Interviewer: The target is a halobacterial output domain-containing protein from Haladaptatus, possibly just one domain of it: MSSEKYLKPIQVTENDTADANGVRTSYLYDISSYITQGNTCMGIVAALASRSRQSELDLPPLGRVIDAGALDRLIEQQIVGDQQNPVSVTFPYEIYLITVSGNGTALIRT

The starting design is an 80-residue minibinder: SEELKKITIKQTVNGKEKEIVVYATEKIYKDYEEQIKKVKEQGEAQGLSKEMLEPILQVLRKALEFGNFDLEIEIELDDN

The predicted pose of the binder on its target:
């Protein structure tokens, strides 16, 4: 029972040389629908599956590197005054460096 | 290894950055609750709301328990 769809990135950057942080590629995904439903980590997994062209079931568990429930709560779409949730969290996963933002995006860097 | 690991919580308000950094060695077992308390006190002093701070502390606690020290939490607030 794999995902029937891969997400399309809303921005891709690929460089011939790594930048100062050793990053050569950057794929940005819109996961706002997952965040709105309180399922941020499912959105990250969908983005990772799309980035790697793997089934979500074949990915190492995200919960091995971060508390998925706590991350869902932290990125949960909340209004701070009149602003969307201004929080972003960056953490490593496998060969990737992942940044998820309350603005509705997951950035996957290599 | 005795290498220091860094967990960063960064807050930007109107272009001004405030940063809470937790440095830990692999010998953090008995001290991680003290690190959580330190982050809580620093976040309160920097004006983080309790509603924002609570889930930050939960993510931090589990990151320390998992041994994931390459965590960065960034909060960017506008004046608008």
């Amino acid at each position: 029972m794999s995902s029937e769809k891969y997400l399309k990135p809303i921005q891709v950057t690929e460089n011939d040389t790594a930048d100062a942080n050793g990053v050569r590629t950057s794929y940005l995904y819109d996961i706002s629908s997952y965040i709105t439903q309180g399922n941020t980590c499912m959105g990250i997994v969908a983005a990772l599956a799309s980035r790697s062209r793997q089934s979500e079931l074949d990915l190492p568990p995200l919960g091995r590197v971060i508390d998925a429930g706590a991350l869902d709560r932290l990125i949960e779409q909340q209004i701070v005054g009149d602003q969307q949730n201004p929080v972003s969290v960056t953490f490593p996963y496998e060969i990737y460096l992942i940044t998820v933002s309350g603005n509705g995006t997951a950035l996957i860097r290599t | 290894s005795e290498e220091l690991k860094k967990i960063t919580i960064k807050q930007t308000v109107n272009g001004k950055e405030k940063e809470i950094v937790v440095y830990a060695t692999e010998k953090i077992y008995k001290d991680y609750e003290e690190q959580i308390k330190k982050v809580k006190e620093q976040g309160e002093a920097q004006g983080l709301s309790k509603e924002m701070l609570e889930p930050i502390l939960q993510v931090l606690r589990k990151a320390l328990e998992f041994g994931n020290f390459d965590l960065e939490i960034e909060i960017e607030l506008d004046d608008n």

How does it sit on the target?

Designer: It has no reliable placement. All structures and binding effects here are predicted, not measured. Each mutant is built from the best design so far, the parent, and compared with it.

Interviewer: P55E in the binder's third helix, with L71V in its third strand: keep or toss?

Designer: Toss; predicted binding worsens. The helix gains a charge and the strand side chain shrinks, but neither design docks convincingly, so contacts can't explain the drop.

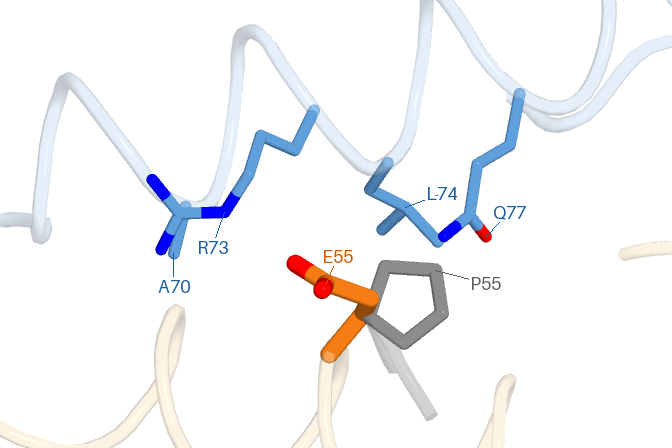
P55E near target A70, R73, L74 and Q77, with the old side chain gray, the new one orange and target residues blue. These views use one predicted model apiece and draw its polar contacts as dashes; a bond that most other predictions lack is treated as absent in the text.

Interviewer: Determine whether binding rises after M52E and E72Q.

Designer: No, it is predicted to fall. The third helix trades a hydrophobic side chain for an acid, the third strand loses a charge, and placement stays uncertain.

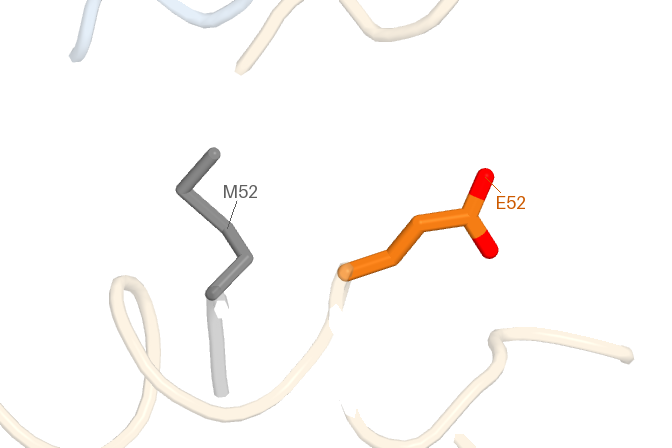
M52E, with the old binder laid onto the new pose and no target residue close enough to draw.

Interviewer: True or false: the Q58W, I75F mutant binds less tightly than the parent.

Designer: True, as modelled. Adding aromatic bulk to the same helix and strand yields no dependable pose.

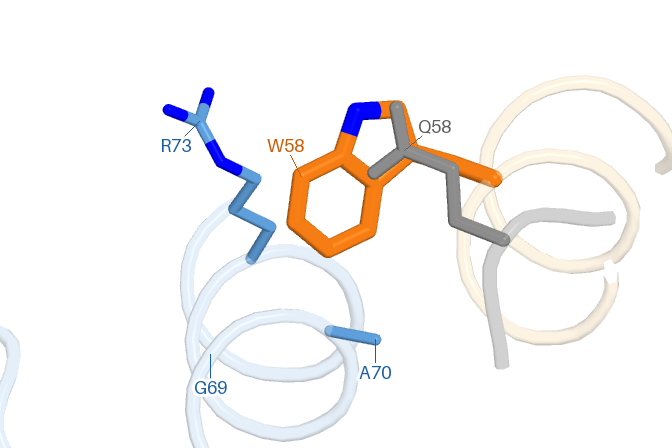
Q58W near target G69, A70 and R73.

Interviewer: Is the V59L, L71N mutant a stronger binder?

Designer: No, it's predicted to be weaker. The helix side chain grows and the strand one turns polar, still with no settled interface to interpret.

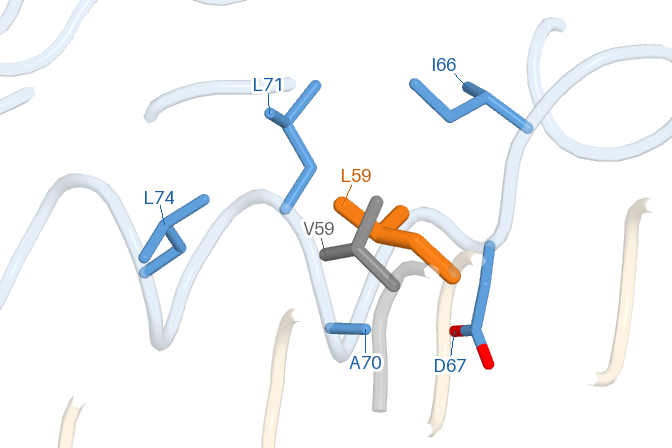
V59L near target I66, D67, A70, L71 and L74.

Interviewer: Does F66L with E76N enhance affinity?

Designer: Yes, predicted affinity is greatly enhanced, and a defined pose appears. Binder L66, in the third helix, rests against target R64 and V65. Binder N76, in the third strand, makes a backbone hydrogen bond with target P86. Leucine may fit better than the ring, and losing a charge may help, but the substitutions arrive together. This mutant becomes the parent.

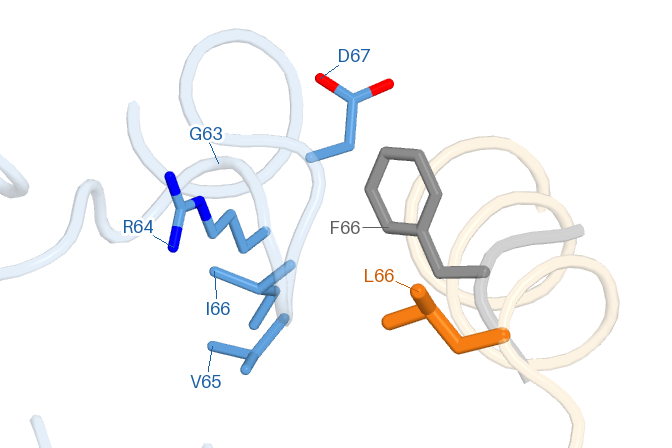
F66L beside target G63, R64, V65, I66 and D67.

Interviewer: Claim: P55Y with E74G makes a better binder. Agree or disagree?

Designer: Disagree; it is expected to bind worse. Binder P55 lies against target A70, R73 and L74, whereas tyrosine leaves A70 and reaches Q77. Glycine keeps the backbone bond to target S88, but binder I73 loses target L74, and binder I75 loses target V87. Either a bulky ring or a more flexible strand could loosen that packing.

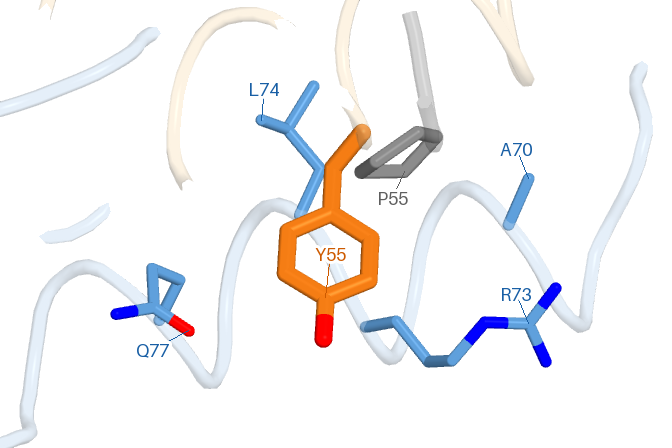
P55Y beside target A70, R73, L74 and Q77.

Interviewer: I56Y: keep or toss?

Designer: Toss; predicted binding worsens sharply. Binder I56, in the third helix, packs against target L74, and with tyrosine the pose is no longer dependable. That hydrophobic spot probably lacks room for a large ring with a polar tip.

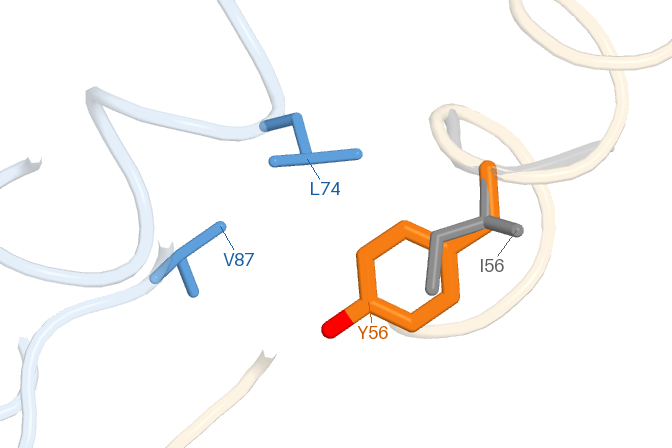
I56Y near target L74 and V87.

Interviewer: Determine whether binding rises after L66P and D70N.

Designer: No, it falls steeply in the prediction, and the docking becomes uncertain. In the parent, L66 meets target R64 and V65, while loop residue D70 grazes target T90, F91 and P92. Proline can disrupt a helix, which makes it a suspect, though D70N may contribute.

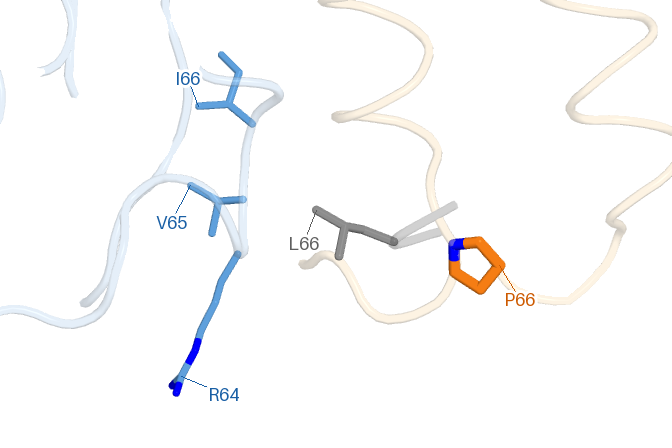
L66P near target R64, V65 and I66, with the mutant laid onto the parent's pose.

Interviewer: True or false: the L66F, L71N mutant binds less tightly than the parent.

Designer: True, much less tightly as modelled, with no reliable pose. The ring returns in place of the leucine against target R64 and V65. Binder L71 lightly touches target I66, V89, T90 and F91, a mostly hydrophobic patch that may suit asparagine poorly. Either could be responsible.

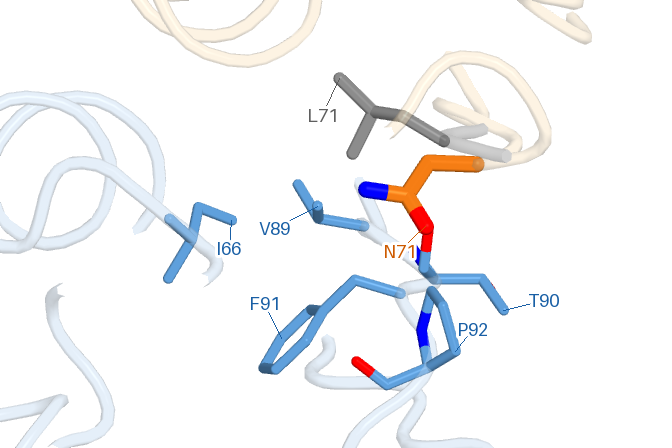
L71N near target I66, V89, T90, F91 and P92.

Interviewer: Is the L71F, I73E mutant a stronger binder?

Designer: No, it's predicted to be far weaker, and its placement is unclear. Binder I73 packs against target L74 and V89, so glutamate would plausibly bury a charge among hydrophobic groups. Phenylalanine may also crowd the patch that binder L71 only brushes.

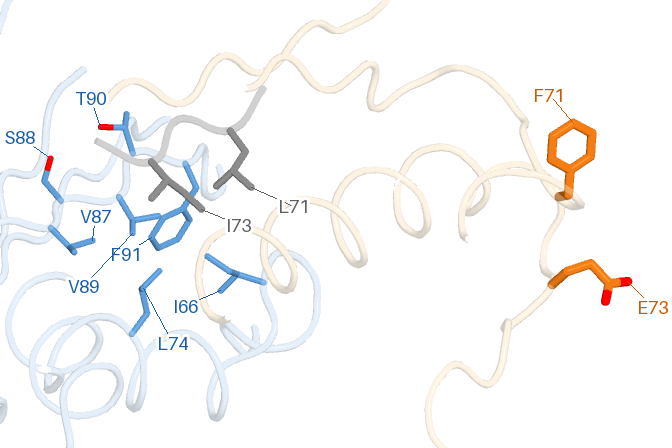
I73E and L71F near target I66, L74, V87, V89 and F91, with the mutant laid onto the parent's pose.

Interviewer: Does V59K with E74N enhance affinity?

Designer: No, computed affinity is greatly diminished, and no firm pose remains. Binder V59 sits against target I66 and A70, an unpromising place for a long, charged lysine. Binder E74 bonds to target S88 through its backbone, which asparagine could also do, so I suspect the lysine.

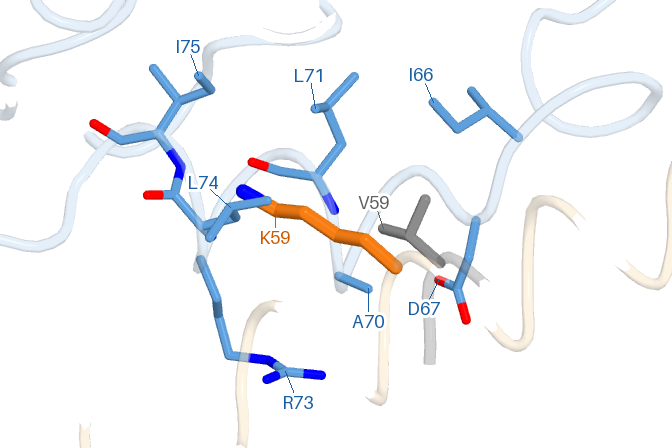
V59K near target I66, D67, A70, L71 and L74, with the mutant laid onto the parent's pose.

Interviewer: Claim: P55K with V59K makes a better binder. Agree or disagree?

Designer: Disagree; it is predicted to bind far worse, again without a settled pose. Together, binder P55 and V59 cover target I66, A70, R73 and L74. Lysines would put positive charge on a largely nonpolar surface, beside an arginine.

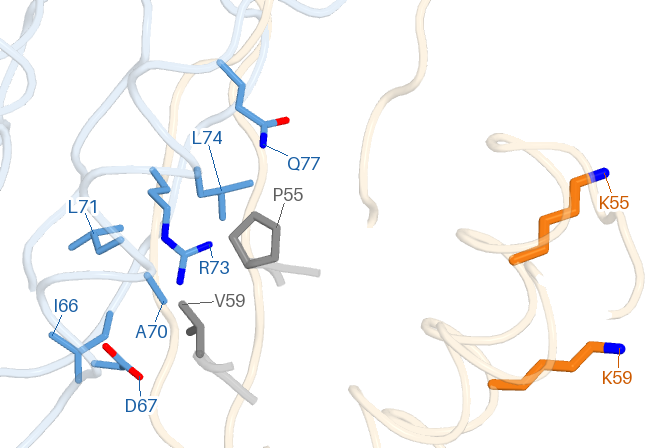
V59K and P55K near target I66, A70, R73 and L74, with the mutant laid onto the parent's pose.

Interviewer: F69L: keep or toss?

Designer: Either; predicted binding is about the same, so the parent stays. In the loop before the binder's third strand, F69 touches target V65 and P92, while leucine retains only P92. The ring's extra reach seems dispensable.

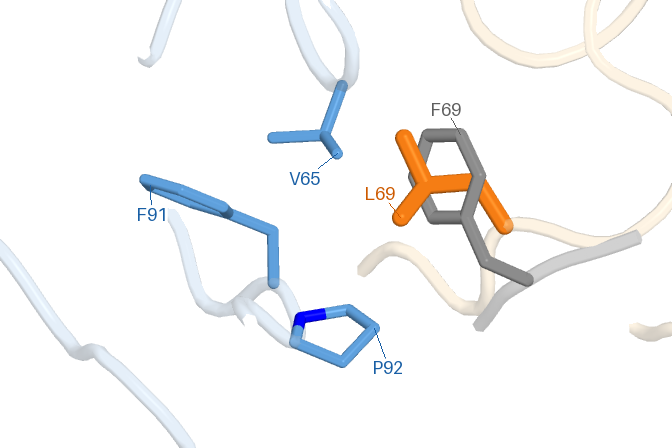
F69L beside target V65, F91 and P92.

Interviewer: Determine whether binding rises after E74N alone.

Designer: Yes, it is predicted to rise, and this becomes the parent. The backbone bond to target S88 is there before and after, so contacts don't explain the gain, though shedding a negative charge may help. This also points to V59K as the trouble in their earlier pairing.

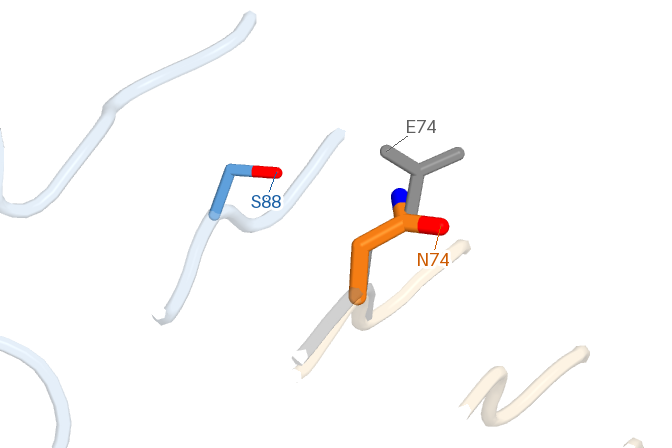
E74N beside target S88.

Interviewer: True or false: the T12I, L71I mutant binds less tightly than the parent.

Designer: False; it is modelled to bind more tightly, and both substitutions carry forward. Binder position 12, in the first strand, has no steady target contact either way. Binder I71 keeps leucine's light touch on target V89, T90 and F91 and adds V65. Binder N68 gains a hydrogen bond to the backbone of target R64, although binder Q58, K62 and I75 lose their packing on target A70, I66 and V87, respectively. Isoleucine suits strands and may steady the fold, but neither substitution can take sole credit.

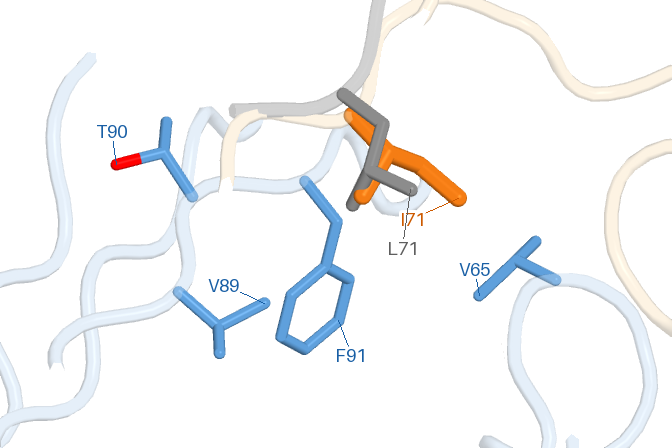
L71I beside target V65, V89, T90 and F91.

Interviewer: Is the E72K mutant a stronger binder?

Designer: No, it's predicted to be weaker. The backbone bond to target T90 survives the charge reversal, and binder I71 and I75 gain packing on target I66 and V87, respectively. But binder N68 loses its bond to target R64, which may outweigh those gains.

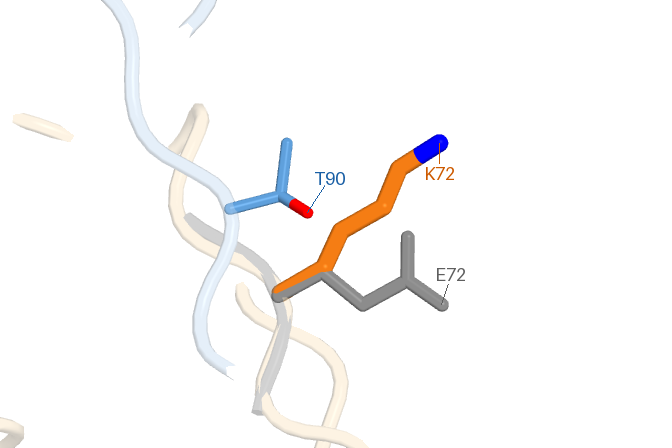
E72K beside target T90.

Interviewer: Does L66A enhance affinity?

Designer: No, predicted affinity is greatly diminished. Leucine packs against target V65, while alanine only skims R64 and V65. Binder N68 loses its bond to target R64, binder N76 its bond to target P86, and binder M52 its hold on target V87. New contacts appear, including binder V59 with target L71, but alanine seems too short to keep the binder well seated.

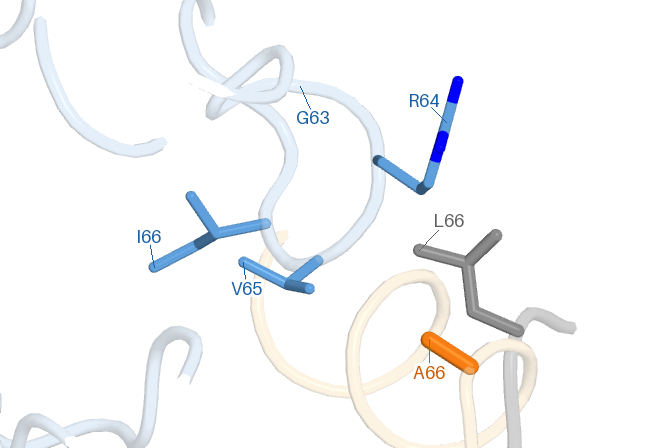
L66A beside target G63, R64, V65 and I66.

Interviewer: Claim: L66F alone makes a better binder. Agree or disagree?

Designer: Disagree; it is expected to bind far worse. The ring lies on target R64 instead of V65. Binder N74 gains a hydrogen bond to target S88, but binder M52 moves from target V87 to Q78, binder L77 leaves target P86, and the N68 bond to target R64 goes. Taken with alanine, this suggests a site that fits leucine's size and shape, and that F66L mattered in the earlier gain.

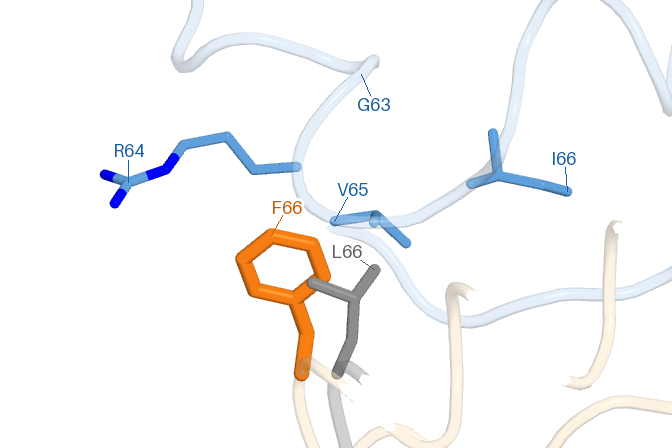
L66F beside target G63, R64, V65 and I66.

Interviewer: K62L with E72K: keep or toss?

Designer: Toss; predicted binding worsens greatly. Binder K62, in the third helix, lies against target D67. Leucine keeps that contact and adds target I66, but offers the acid no positive charge. Binder K72 holds the backbone bond to target T90, while binder N68 again loses target R64. The drop exceeds that for E72K alone, suggesting K62L adds to the cost.

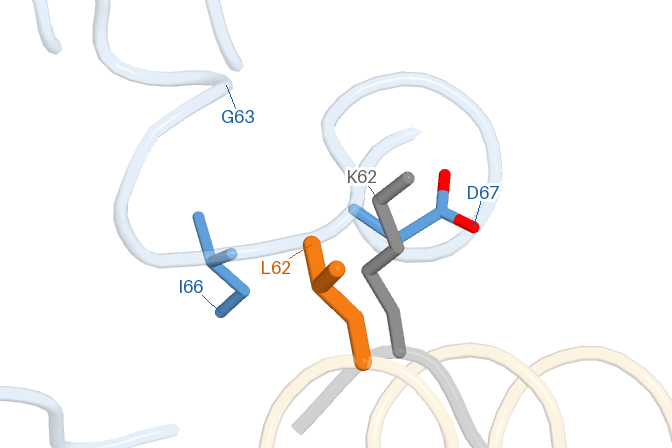
K62L beside target G63, I66 and D67.

Interviewer: Which design comes out best?

Designer: The one carrying T12I, F66L, L71I, E74N and E76N. It has a confident modelled interface and is predicted to bind far better than the start: SEELKKITIKQIVNGKEKEIVVYATEKIYKDYEEQIKKVKEQGEAQGLSKEMLEPILQVLRKALELGNFDIEININLDDN

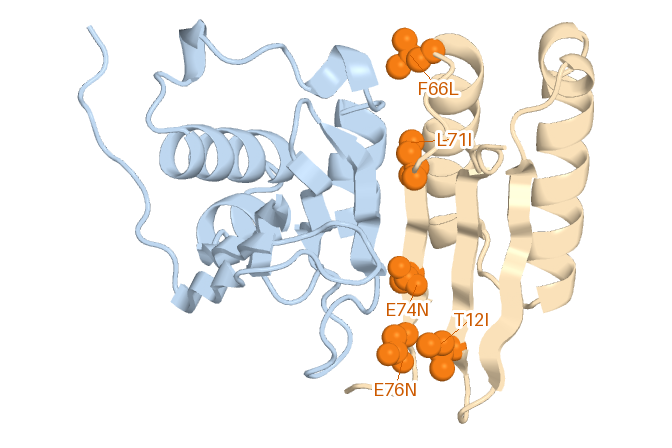
The final complex, with the target pale blue, the binder pale orange and side chains that differ from the start as orange spheres.

Interviewer: What does this target want from a binder?

Designer: The predictions favor a helix and a strand working together. The binder's third strand pairs with the target's strand and adjoining loop, with E72, N74 and N76 making backbone bonds to target T90, S88 and P86, respectively. Side chains still matter there: asparagine is preferred to glutamate at 74, and glutamate to lysine at 72. Hydrophobic residues accompany the pairing, with binder I73 on target V89, binder L77 on target P86, and isoleucine at 71.

On the helix, the predictions favor moderate-sized nonpolar side chains: binder M52 on target V87, P55 and I56 on target L74, V59 on target I66 and A70, and above all L66 on target V65. Polar partners complete the interface, with binder Q58 bonding to target R73, binder K62 beside target D67, binder N68 bonding to the backbone of target R64, and binder D70 resting on target P92.

They argue against tyrosine at binder position 56, alanine or phenylalanine at 66, and lysine at 59 or 72. Less certainly, since these come only in pairs, avoid charge at 55 or 73, proline at 66, asparagine at 71 and leucine at 62.